# Fitting an antibody to a charged patch on a Crp/Fnr regulator

How do you grip a surface whose charge changes sign from one spot to the next? This site on a Crp/Fnr family transcriptional regulator from Bdellovibrio mixes aspartates, glutamates and arginines, many of them in loops. Water already suits these groups well, so an antibody has to offer them something better.

Target sequence: MEFKDLFSQAVAKNFRRGDVVYRAGETPQNIYFVESGLVGLGLWGESGKDHLVRLFREGQIFGHRSLFANEPYHATATVIDDSVLRVMSKNEMRQQMKGNCDLAEKLLETLAIELRRAEAKQLTLSEKDAPARIAEAVVYLKELHPEYSWTRQEIADFCGTTTPTVIRTLARFVEDGLIEQRGREIIILDKKKLLAQG

Starting antibody Fv: VH: EVQLVQSGAEVKKPGESLKISCKGSGYISKDKYIGWVRQMPGKGLEWMGDINIYTSSTYYSEKFKVQVTISADKSISTAYLQWSSLKASDTAMYYCARTISRNYGYKDYWGQGTLVTVSS VL: DIVMTQTPLSLSVTPGQPASISCRSSQSLLDGDGFNDLHWYLQKPGQSPQLLIYEASYRYEGVPDRFSGSGSGTDFTLKISRVEAEDVGVYYCMQDRQKPYTFGQGTKVEIK

In silico complex, binder last:
């Protein structure tokens, strides 16, 4: 069971970078499938700083956690890169799940993997310093969406630090032969040593 | 490698419609835009707008937003620039070009240009 | 709109001599990441533009090392250390800091 097939007949909508798909606190109405592009979930911390807690690329769904939990959307979904999203209503998803154990199992698998990743990130944030978190973020983000030129601000927001700290840390990684910078583009030279930072 | 091949030169009269094309071959990524740039005779370069041919996401310069329509057909990797009613002032060379990535506007590969001449 | 101003508008150079082109923007092109959203193109006679320098100082793949870019904020310079016959054409600076993206007026480089 692939989500692509499930959403193949759902209405497609075009979104531009910066568009808001839904806001934190809204009542969930839809589940979204990323046909192309990139969507990020953002939370505001008590400091007023934005945090990118989740990213969704081609082939993934979002909006499902709050919808299935019968809770307001926990985070604001913002389009990071121009996207095509397939939209399925709550009622249509419930109808699709009737008598379809394969779909239910796929959704459980998806949630289980997402929970594991959230737990791993929680450990990273509590145990690792900024250089280690930046190294991991660079590897993760480059593998997630390799043709998107990630900004230093986006890296900072993802790993819970500041843009100046990211800039200084990347410069050190260049000096250590771990990465190369070609303008804004980051090229990973030694992934194993980069991930050993910290 | 990447090639952008534009449709041929056009000679038109004021009031006529026109649709010119830019077909990509080689690597045309869903993560890149195709932009249109005008060069009036003896003048410099003017950015008209960008389109992602897979998502149809389109950005216009305000100067050109009501003068032209930018569109695409992803099945044949082709972007289009279209006028509903040409003016003599539309006489220019029109280039298409590919962005480096979706979040930056500078161009690395350019088409050969399409000369549009509008005269009575 | 960000206005891009090039000087000189025309330059006549003896082969093998250096050339320098200035580009000034009406607003800072420095972004929050510390990169300058300023790019240089060459349009040779009868040809399409080609990218030379991106982000103020980075040479595009295949561009000879006699081309260099420098500057930050509002003031930028393209230098050709030794002008060759193939370098003839019109040089444009371009900003992508904000839409609409804008070009300088162009600098015509000729061999005398």
């Amino acid at each position: 069971m692939e989500f692509k097939d499930l959403f193949s007949q759902a209405v497609a909508k075009n979104f531009r970078r910066g568009d808001v798909v839904y806001r934190a606190g809204e009542t969930p109405q839809n589940i979204y499938f990323v046909e192309s592009g990139l969507v990020g979930l953002g939370l505001w911390g008590e400091s007023g700083k934005d945090h990118l807690v989740r990213l969704f690329r081609e082939g993934q769904i979002f909006g499902h956690r709050s919808l299935f939990a019968n809770e307001p959307y926990h985070a604001t979904a913002t389009v990071i890169d121009d996207s095509v999203l397939r939209v399925m209503s709550k009622n249509e998803m419930r109808q699709q799940m009737k008598g379809n154990c394969d779909l239910a199992e796929k959704l459980l698998e998806t949630l289980a993997i997402e929970l594991r990743r959230a737990e791993a990130k929680q450990l990273t944030l509590s145990e690792k310093d900024a250089p280690a978190r930046i190294a991991e973020a660079v590897v993760y983000l480059k593998e997630l969406h390799p043709e998107y030129s990630w900004t230093r601000q986006e890296i900072a927001d993802f790993c819970g630090t500041t843009t100046p700290t990211v800039i200084r840390t990347l410069a050190r990684f260049v000096e250590d032969g771990l990465i190369e910078q070609r303008g804004r583009e980051i090229i990973i030279l030694d992934k194993k040593k980069l991930l050993a930072q910290g | 490698e990447v090639q952008l091949v534009q449709s041929g030169a056009e000679v038109k009269k004021p009031g006529e419609s026109l649709k010119i094309s830019c077909k990509g071959s080689g690597y045309i990524s869903k993560d890149k835009y195709i932009g249109w740039v005008r060069q009036m005779p003896g003048k410099g370069l003017e950015w008209m707008g960008d389109i992602n041919i897979y998502t149809s996401s389109t950005y216009y310069s305000e100067k050109f937003k009501v003068q032209v329509t930018i569109s695409a057909d992803k099945s044949i990797s082709t972007a289009y620039l279209q006028w509903s009613s040409l003016k003599a002032s539309d006489t220019a060379m029109y280039y298409c070009a590919r962005t480096i990535s979706r979040n930056y506007g500078y161009k690395d590969y350019w088409g050969q240009g399409t000369l549009v001449t509008v005269s009575s | 709109d960000i206005v891009m101003t090039q000087t000189p508008l025309s330059l006549s150079v003896t082969p093998g001599q250096p050339a320098s082109i200035s580009c000034r923007s009406s607003q800072s092109l420095l972004d929050g990441d510390g990169f300058n959203d300023l790019h240089w193109y060459l349009q040779k006679p009868g040809q399409s533009p080609q990218l030379l320098i991106y982000e103020a100082s980075y040479r595009y793949e295949g561009v000879p090392d006699r081309f260099s870019g420098s500057g930050s904020g509002t003031d930028f310079t393209l230098k050709i250390s030794r002008v060759e016959a193939e370098d003839v054409g019109v040089y444009y600076c371009m900003q992508d800091r904000q839409k609409p993206y804008t070009f300088g007026q162009g600098t015509k480089v000729e061999i005398k």

All structures and outcomes here are computed rather than measured, reflecting how a structure prediction model judges the interface. Antibody residues carry HC (heavy chain) or LC (light chain), target residues have no prefix, and numbering is sequential along each chain.

At the start, the HC loops meet the acidic E58, D81, D82 and E147, while the LC gathers around R152 and R184. Each round mutates the best design so far and is compared with it.

## Round 1: LC G32R

LC G32, in CDR-L1, only grazes T163. With arginine there, the design comes out level in the prediction. The new side chain lies against Q153 and hydrogen-bonds to it, but that gain may only offset the cost of immobilizing a flexible residue. Glycine stays.

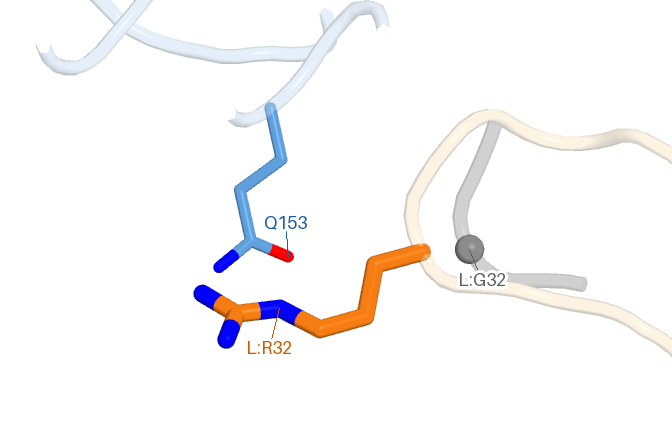
LC G32R beside Q153, with the old side chain in gray, the new one in orange and target residues in blue. Dashes in these pictures mark polar contacts in a single prediction; the text goes by what most predictions agree on, which may be fewer bonds.

## Round 2: LC D37W

Tryptophan replaces a CDR-L1 aspartate that forms a salt bridge with R184. The variant comes out behind in the prediction, and the model cannot place it reliably. Trading a small, complementary charge for a bulky ring probably spoils the fit around R184.

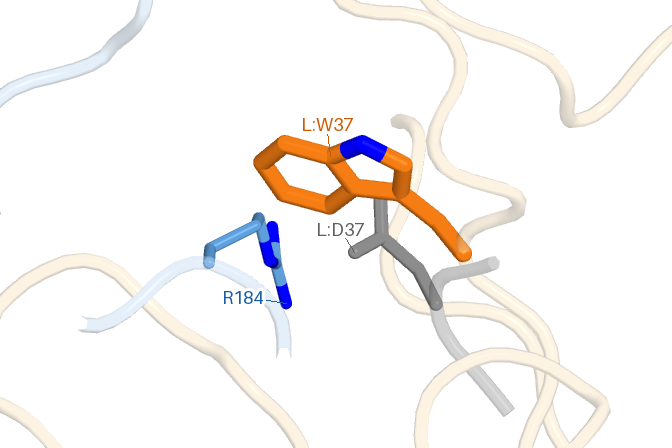
LC D37W with the target's R184.

## Round 3: HC S57K

HC S57, in CDR-H2, rests against D82 and hydrogen-bonds to it. Lysine here falls behind in the prediction, with no dependable binding geometry. Although it could in principle pair with D82, its charge may be unwelcome so near R16.

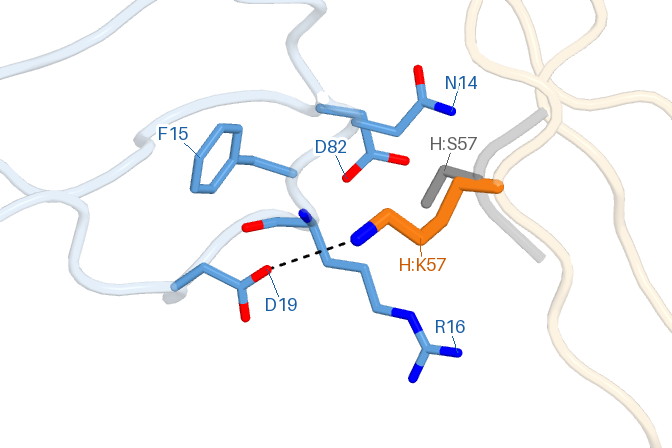
HC S57K among N14, F15, R16, D19 and D82.

## Round 4: HC K32S and LC F35L

HC K32, in CDR-H1, brushes E147, while LC F35, in CDR-L1, lies across R152, G183 and R184. The prediction puts the double mutant behind, and its placement is uncertain. Losing either the positive charge or the flat aromatic face could be responsible.

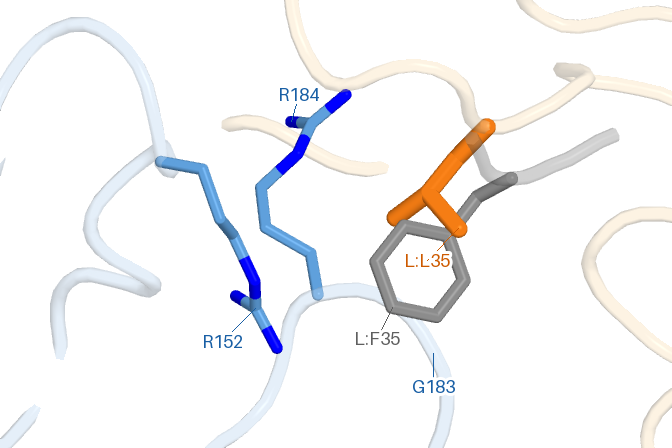
LC F35L with R152, G183 and R184.

## Round 5: HC D31Y and HC R102F

HC D31, in CDR-H1, sits against the similarly charged E147. HC R102, in CDR-H3, forms a salt bridge with D81 and hydrogen-bonds to the D82 backbone. Making both aromatic leaves the prediction about even, so neither mutation is kept.

HC Y31 finds no lasting partner, while HC F102 leans on R17, D81 and Y148. Among other shifts, HC K32 pairs with D81, and HC N52 replaces HC S57 in bonding to D82. Gains and losses plausibly cancel.

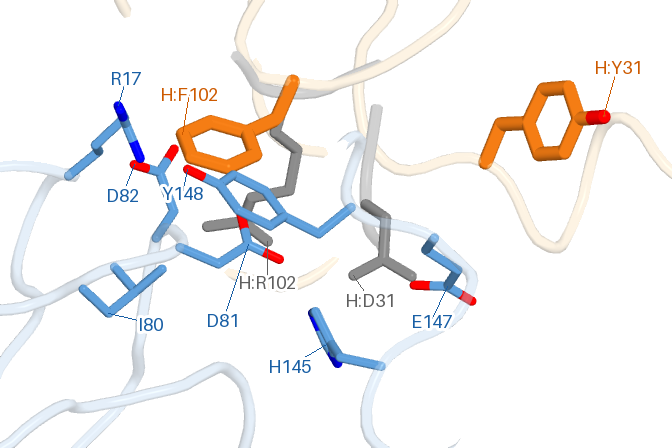
HC R102F and HC D31Y with R17, I80, D81, D82, H145, E147 and Y148.

## Round 6: HC N103Y

In CDR-H3, HC N103 touches Y148 and hydrogen-bonds to the S149 backbone. Tyrosine comes out behind in the prediction, leaving no trustworthy pose. A bond to backbone demands precise reach, which a short amide probably supplies better than a long ring.

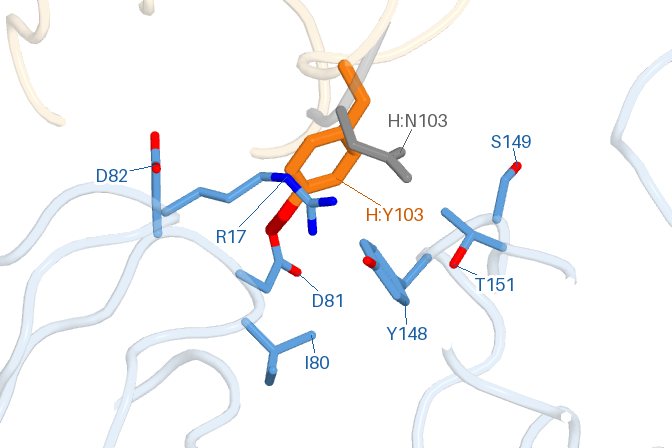
HC N103Y with target residues including D81, Y148 and S149.

## Round 7: HC Y104R

HC Y104, also in CDR-H3, contacts S149 and R184 and hydrogen-bonds to the latter. Arginine comes out far ahead in the prediction, making this the best design so far.

HC R104 touches the same residues but gives up the hydrogen bond and brings a positive charge close to R184, so its own contacts do not explain the gain. Elsewhere, HC R102 adds a backbone-to-backbone hydrogen bond with E147, and the framework residue LC Y54 meets R182. Perhaps the LC carboxylates around R184 accommodate another cation and help the loops settle.

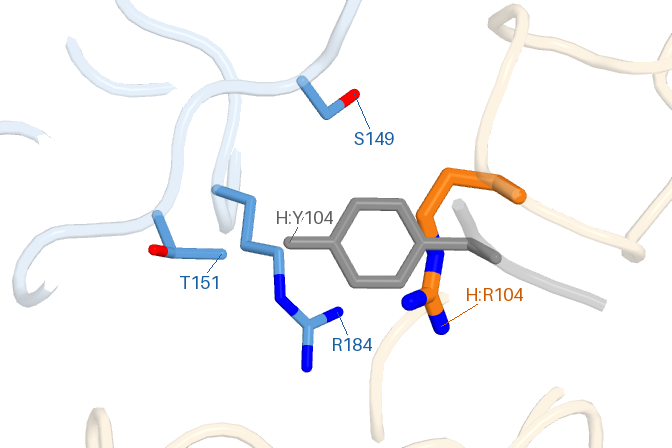
HC Y104R with S149, T151 and R184.

## Round 8: HC Y59R

The ring of HC Y59, in CDR-H2, lies against R16 and D82, with a hydrogen bond to D82. Swapping it for arginine sets the design behind in the prediction. HC R59 hardly reaches D82, and HC T58 loses its backbone hydrogen bond to R16. Repulsion from R16 may be displacing this stretch of the loop.

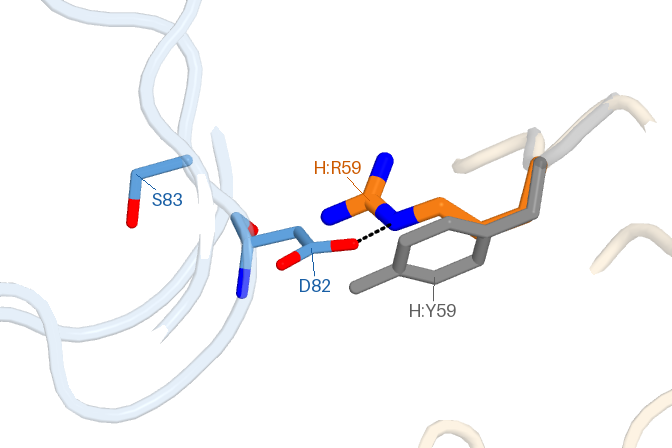
HC Y59R near D82 and S83, with the old binder laid onto the new pose.

## Round 9: HC S57L

In the best design so far, HC S57 makes only glancing contact with D82. Leucine moves ahead in the prediction and is carried forward.

HC L57 nestles against N14 and D82. Meanwhile, HC R102 exchanges its bond to the D82 backbone for one to H145, and settles against H145 and Y148. Leucine seems to fill space that serine leaves open, without the charge that lysine brings.

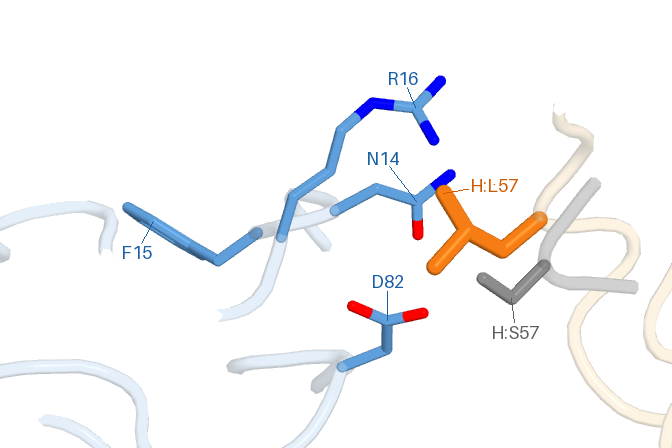
HC S57L with N14, F15, R16 and D82.

## Round 10: HC K32R and HC Y54A

By now HC K32 forms a salt bridge with E147, whereas HC Y54, in CDR-H2, has no consistent target contact. Together the mutations come out ahead in the prediction, and both are kept.

HC R32 preserves the bridge, HC A54 stays off the target, and LC E55 loses touch with G183. Arginine may pair more favorably with E147, or removing an idle ring may ease the fit, but this round cannot separate the effects.

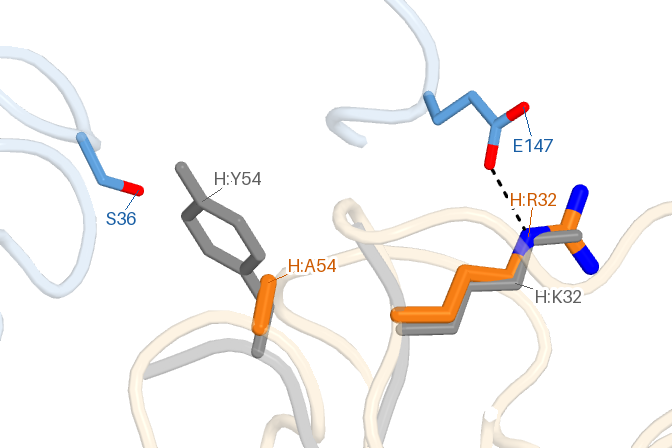
HC K32R and HC Y54A with S36 and E147.

## Round 11: HC N52D

HC N52, in CDR-H2, has no regular partner on the target. Aspartate lands behind in the prediction. It makes no lasting contact either, but HC R102 lets go of H145 and HC R104 gains contact with R184. The cost appears indirect, possibly from added negative charge near D82.

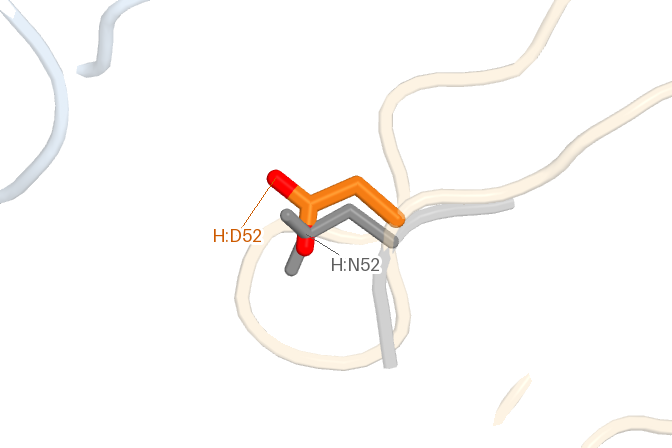
HC N52D, with no target residue close enough to draw.

## Round 12: HC S29F

Phenylalanine replaces a CDR-H1 serine that just skims E147. The prediction is essentially unchanged, and serine stays. The ring finds no stable resting place on the target, and new contacts from HC N52 to D82 and from HC T55 to D82 and S83 bring no evident benefit.

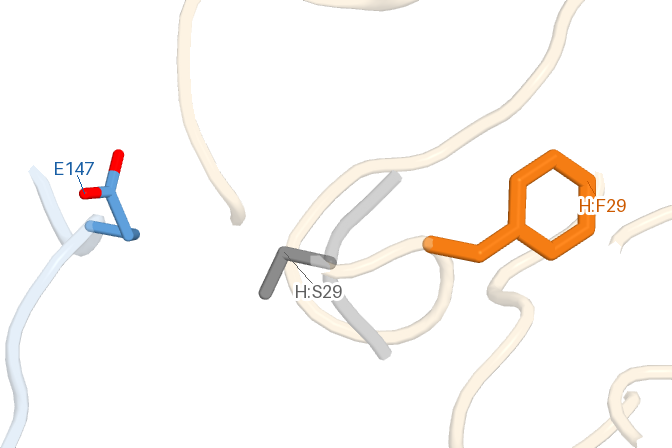
HC S29F near E147.

## Round 13: HC L57E and LC F35Q

HC L57 sits against N14 and D82, and LC F35 covers R152, G183 and R184. With both made polar, the design comes out far behind in the prediction and has no convincing pose. Glutamate may repel D82, and glutamine lacks the ring's broad surface, though neither mutation can be blamed alone.

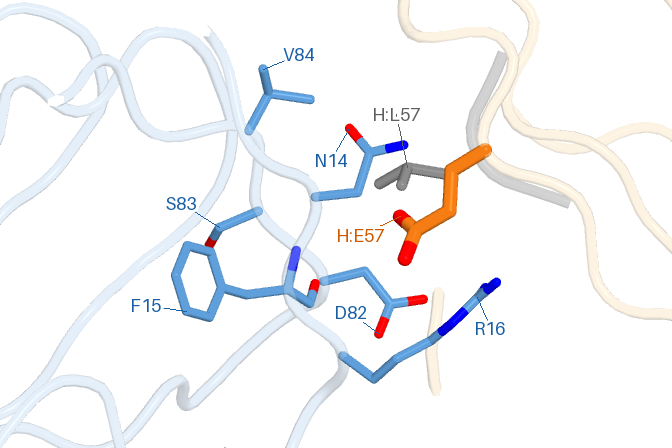
HC L57E laid onto the earlier design's pose, with N14, F15, R16, D82, S83 and V84.

## Round 14: HC K107Y

HC K107, in CDR-H3, makes no persistent contact with the target. Tyrosine draws level in the prediction and is not adopted. It also stays off the target, while HC R104 gains contact with R184 and HC Y59 loses its hold on R16 and D82. Those HC Y59 contacts may therefore be less important than round 8 suggests.

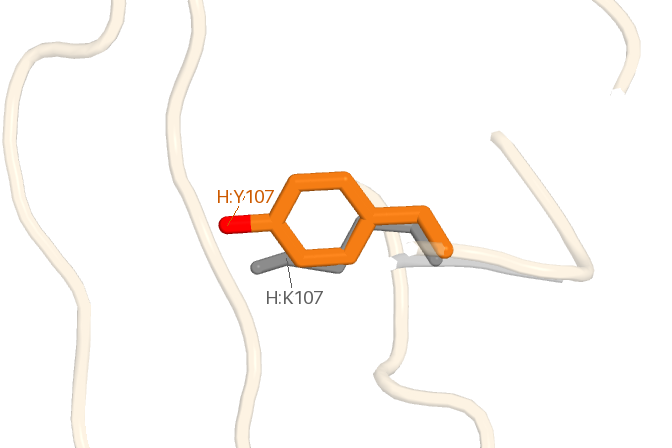
HC K107Y, with no target residue near enough to show.

## Round 15: HC N52D and HC I53P

Neither of these CDR-H2 neighbors steadily engages the target. Mutating them to aspartate and proline gives roughly a tie in the prediction, so the best design so far stands.

The new residues also stay unengaged, and HC R102 again loses H145, so that loss alone is unlikely to explain round 11. Proline may offset the aspartate's cost by reshaping the loop.

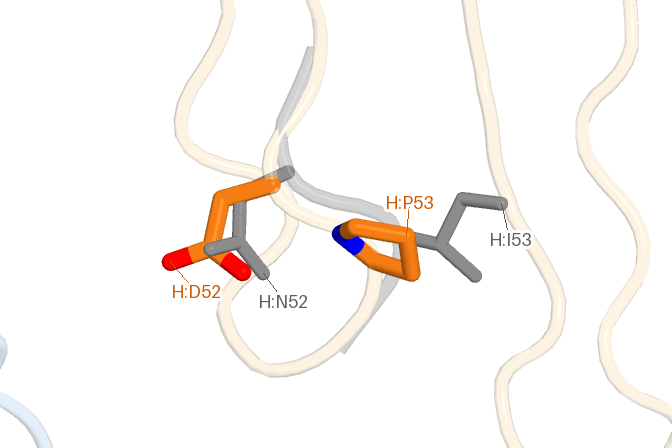
HC N52D and HC I53P, with no target residue within drawing range.

## Round 16: HC R104D

HC R104 rests against S149, with its charge near R184. Reversing that charge puts the design far behind in the prediction. Aspartate looks like a natural partner for R184, yet it scarcely reaches either residue. It may be too short, and the LC carboxylates already surrounding R184 may repel it.

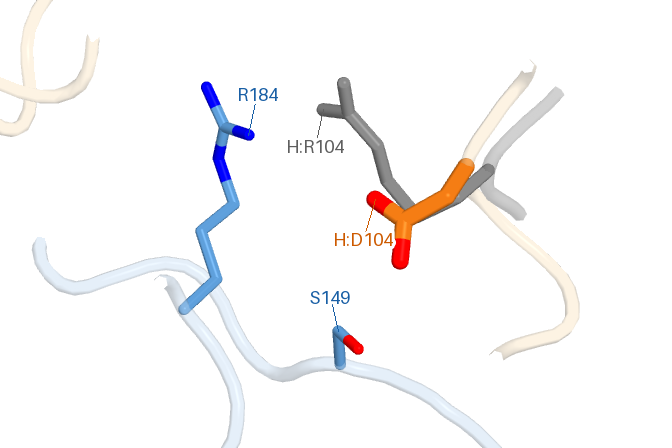
HC R104D with S149 and R184.

## What this target wants

The best design overall comes from round 10 and carries HC K32R, HC Y54A, HC S57L and HC Y104R. It comes out far ahead of the start in the prediction, with a confidently modelled interface.

Final antibody Fv: VH: EVQLVQSGAEVKKPGESLKISCKGSGYISKDRYIGWVRQMPGKGLEWMGDINIATSLTYYSEKFKVQVTISADKSISTAYLQWSSLKASDTAMYYCARTISRNRGYKDYWGQGTLVTVSS VL: DIVMTQTPLSLSVTPGQPASISCRSSQSLLDGDGFNDLHWYLQKPGQSPQLLIYEASYRYEGVPDRFSGSGSGTDFTLKISRVEAEDVGVYYCMQDRQKPYTFGQGTKVEIK

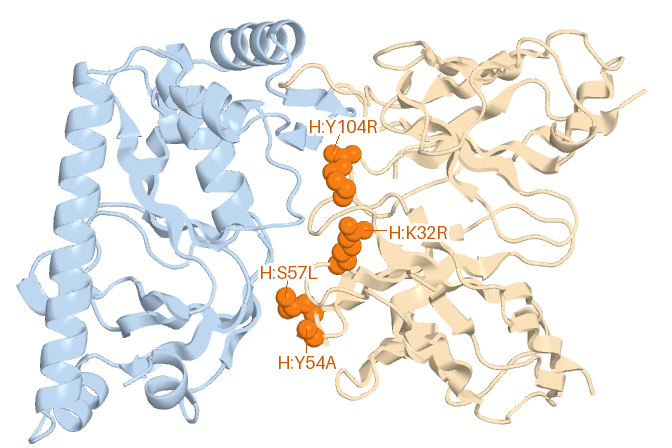
The final complex, with the target in pale blue, the binder in pale orange and side chains that differ from the start as orange spheres.

Around R184, the predictions favor keeping the acidic LC D37, which joins LC D31 and LC E55 in pairing with that arginine. The aromatic LC F35 also looks worth keeping, although it is only tested alongside other mutations. At HC 104, a long, positive arginine is strongly favored over tyrosine or aspartate.

Along the target loop from H145 to S149, the favored design uses a compact amide at HC 103 and arginines at HC 32 and HC 102, which bridge to E147 and D81 respectively. The evidence for HC R32 is shared with the small HC A54. Near N14, R16 and D82, the predictions prefer uncharged bulk: leucine at HC 57 and tyrosine at HC 59.

They argue against charge at HC 57, arginine at HC 59, large rings at LC 37 or HC 103, and aspartate at HC 104 or, on its own, at HC 52. On this mixed surface, a new charge is best judged against all its neighbors, including the antibody's own.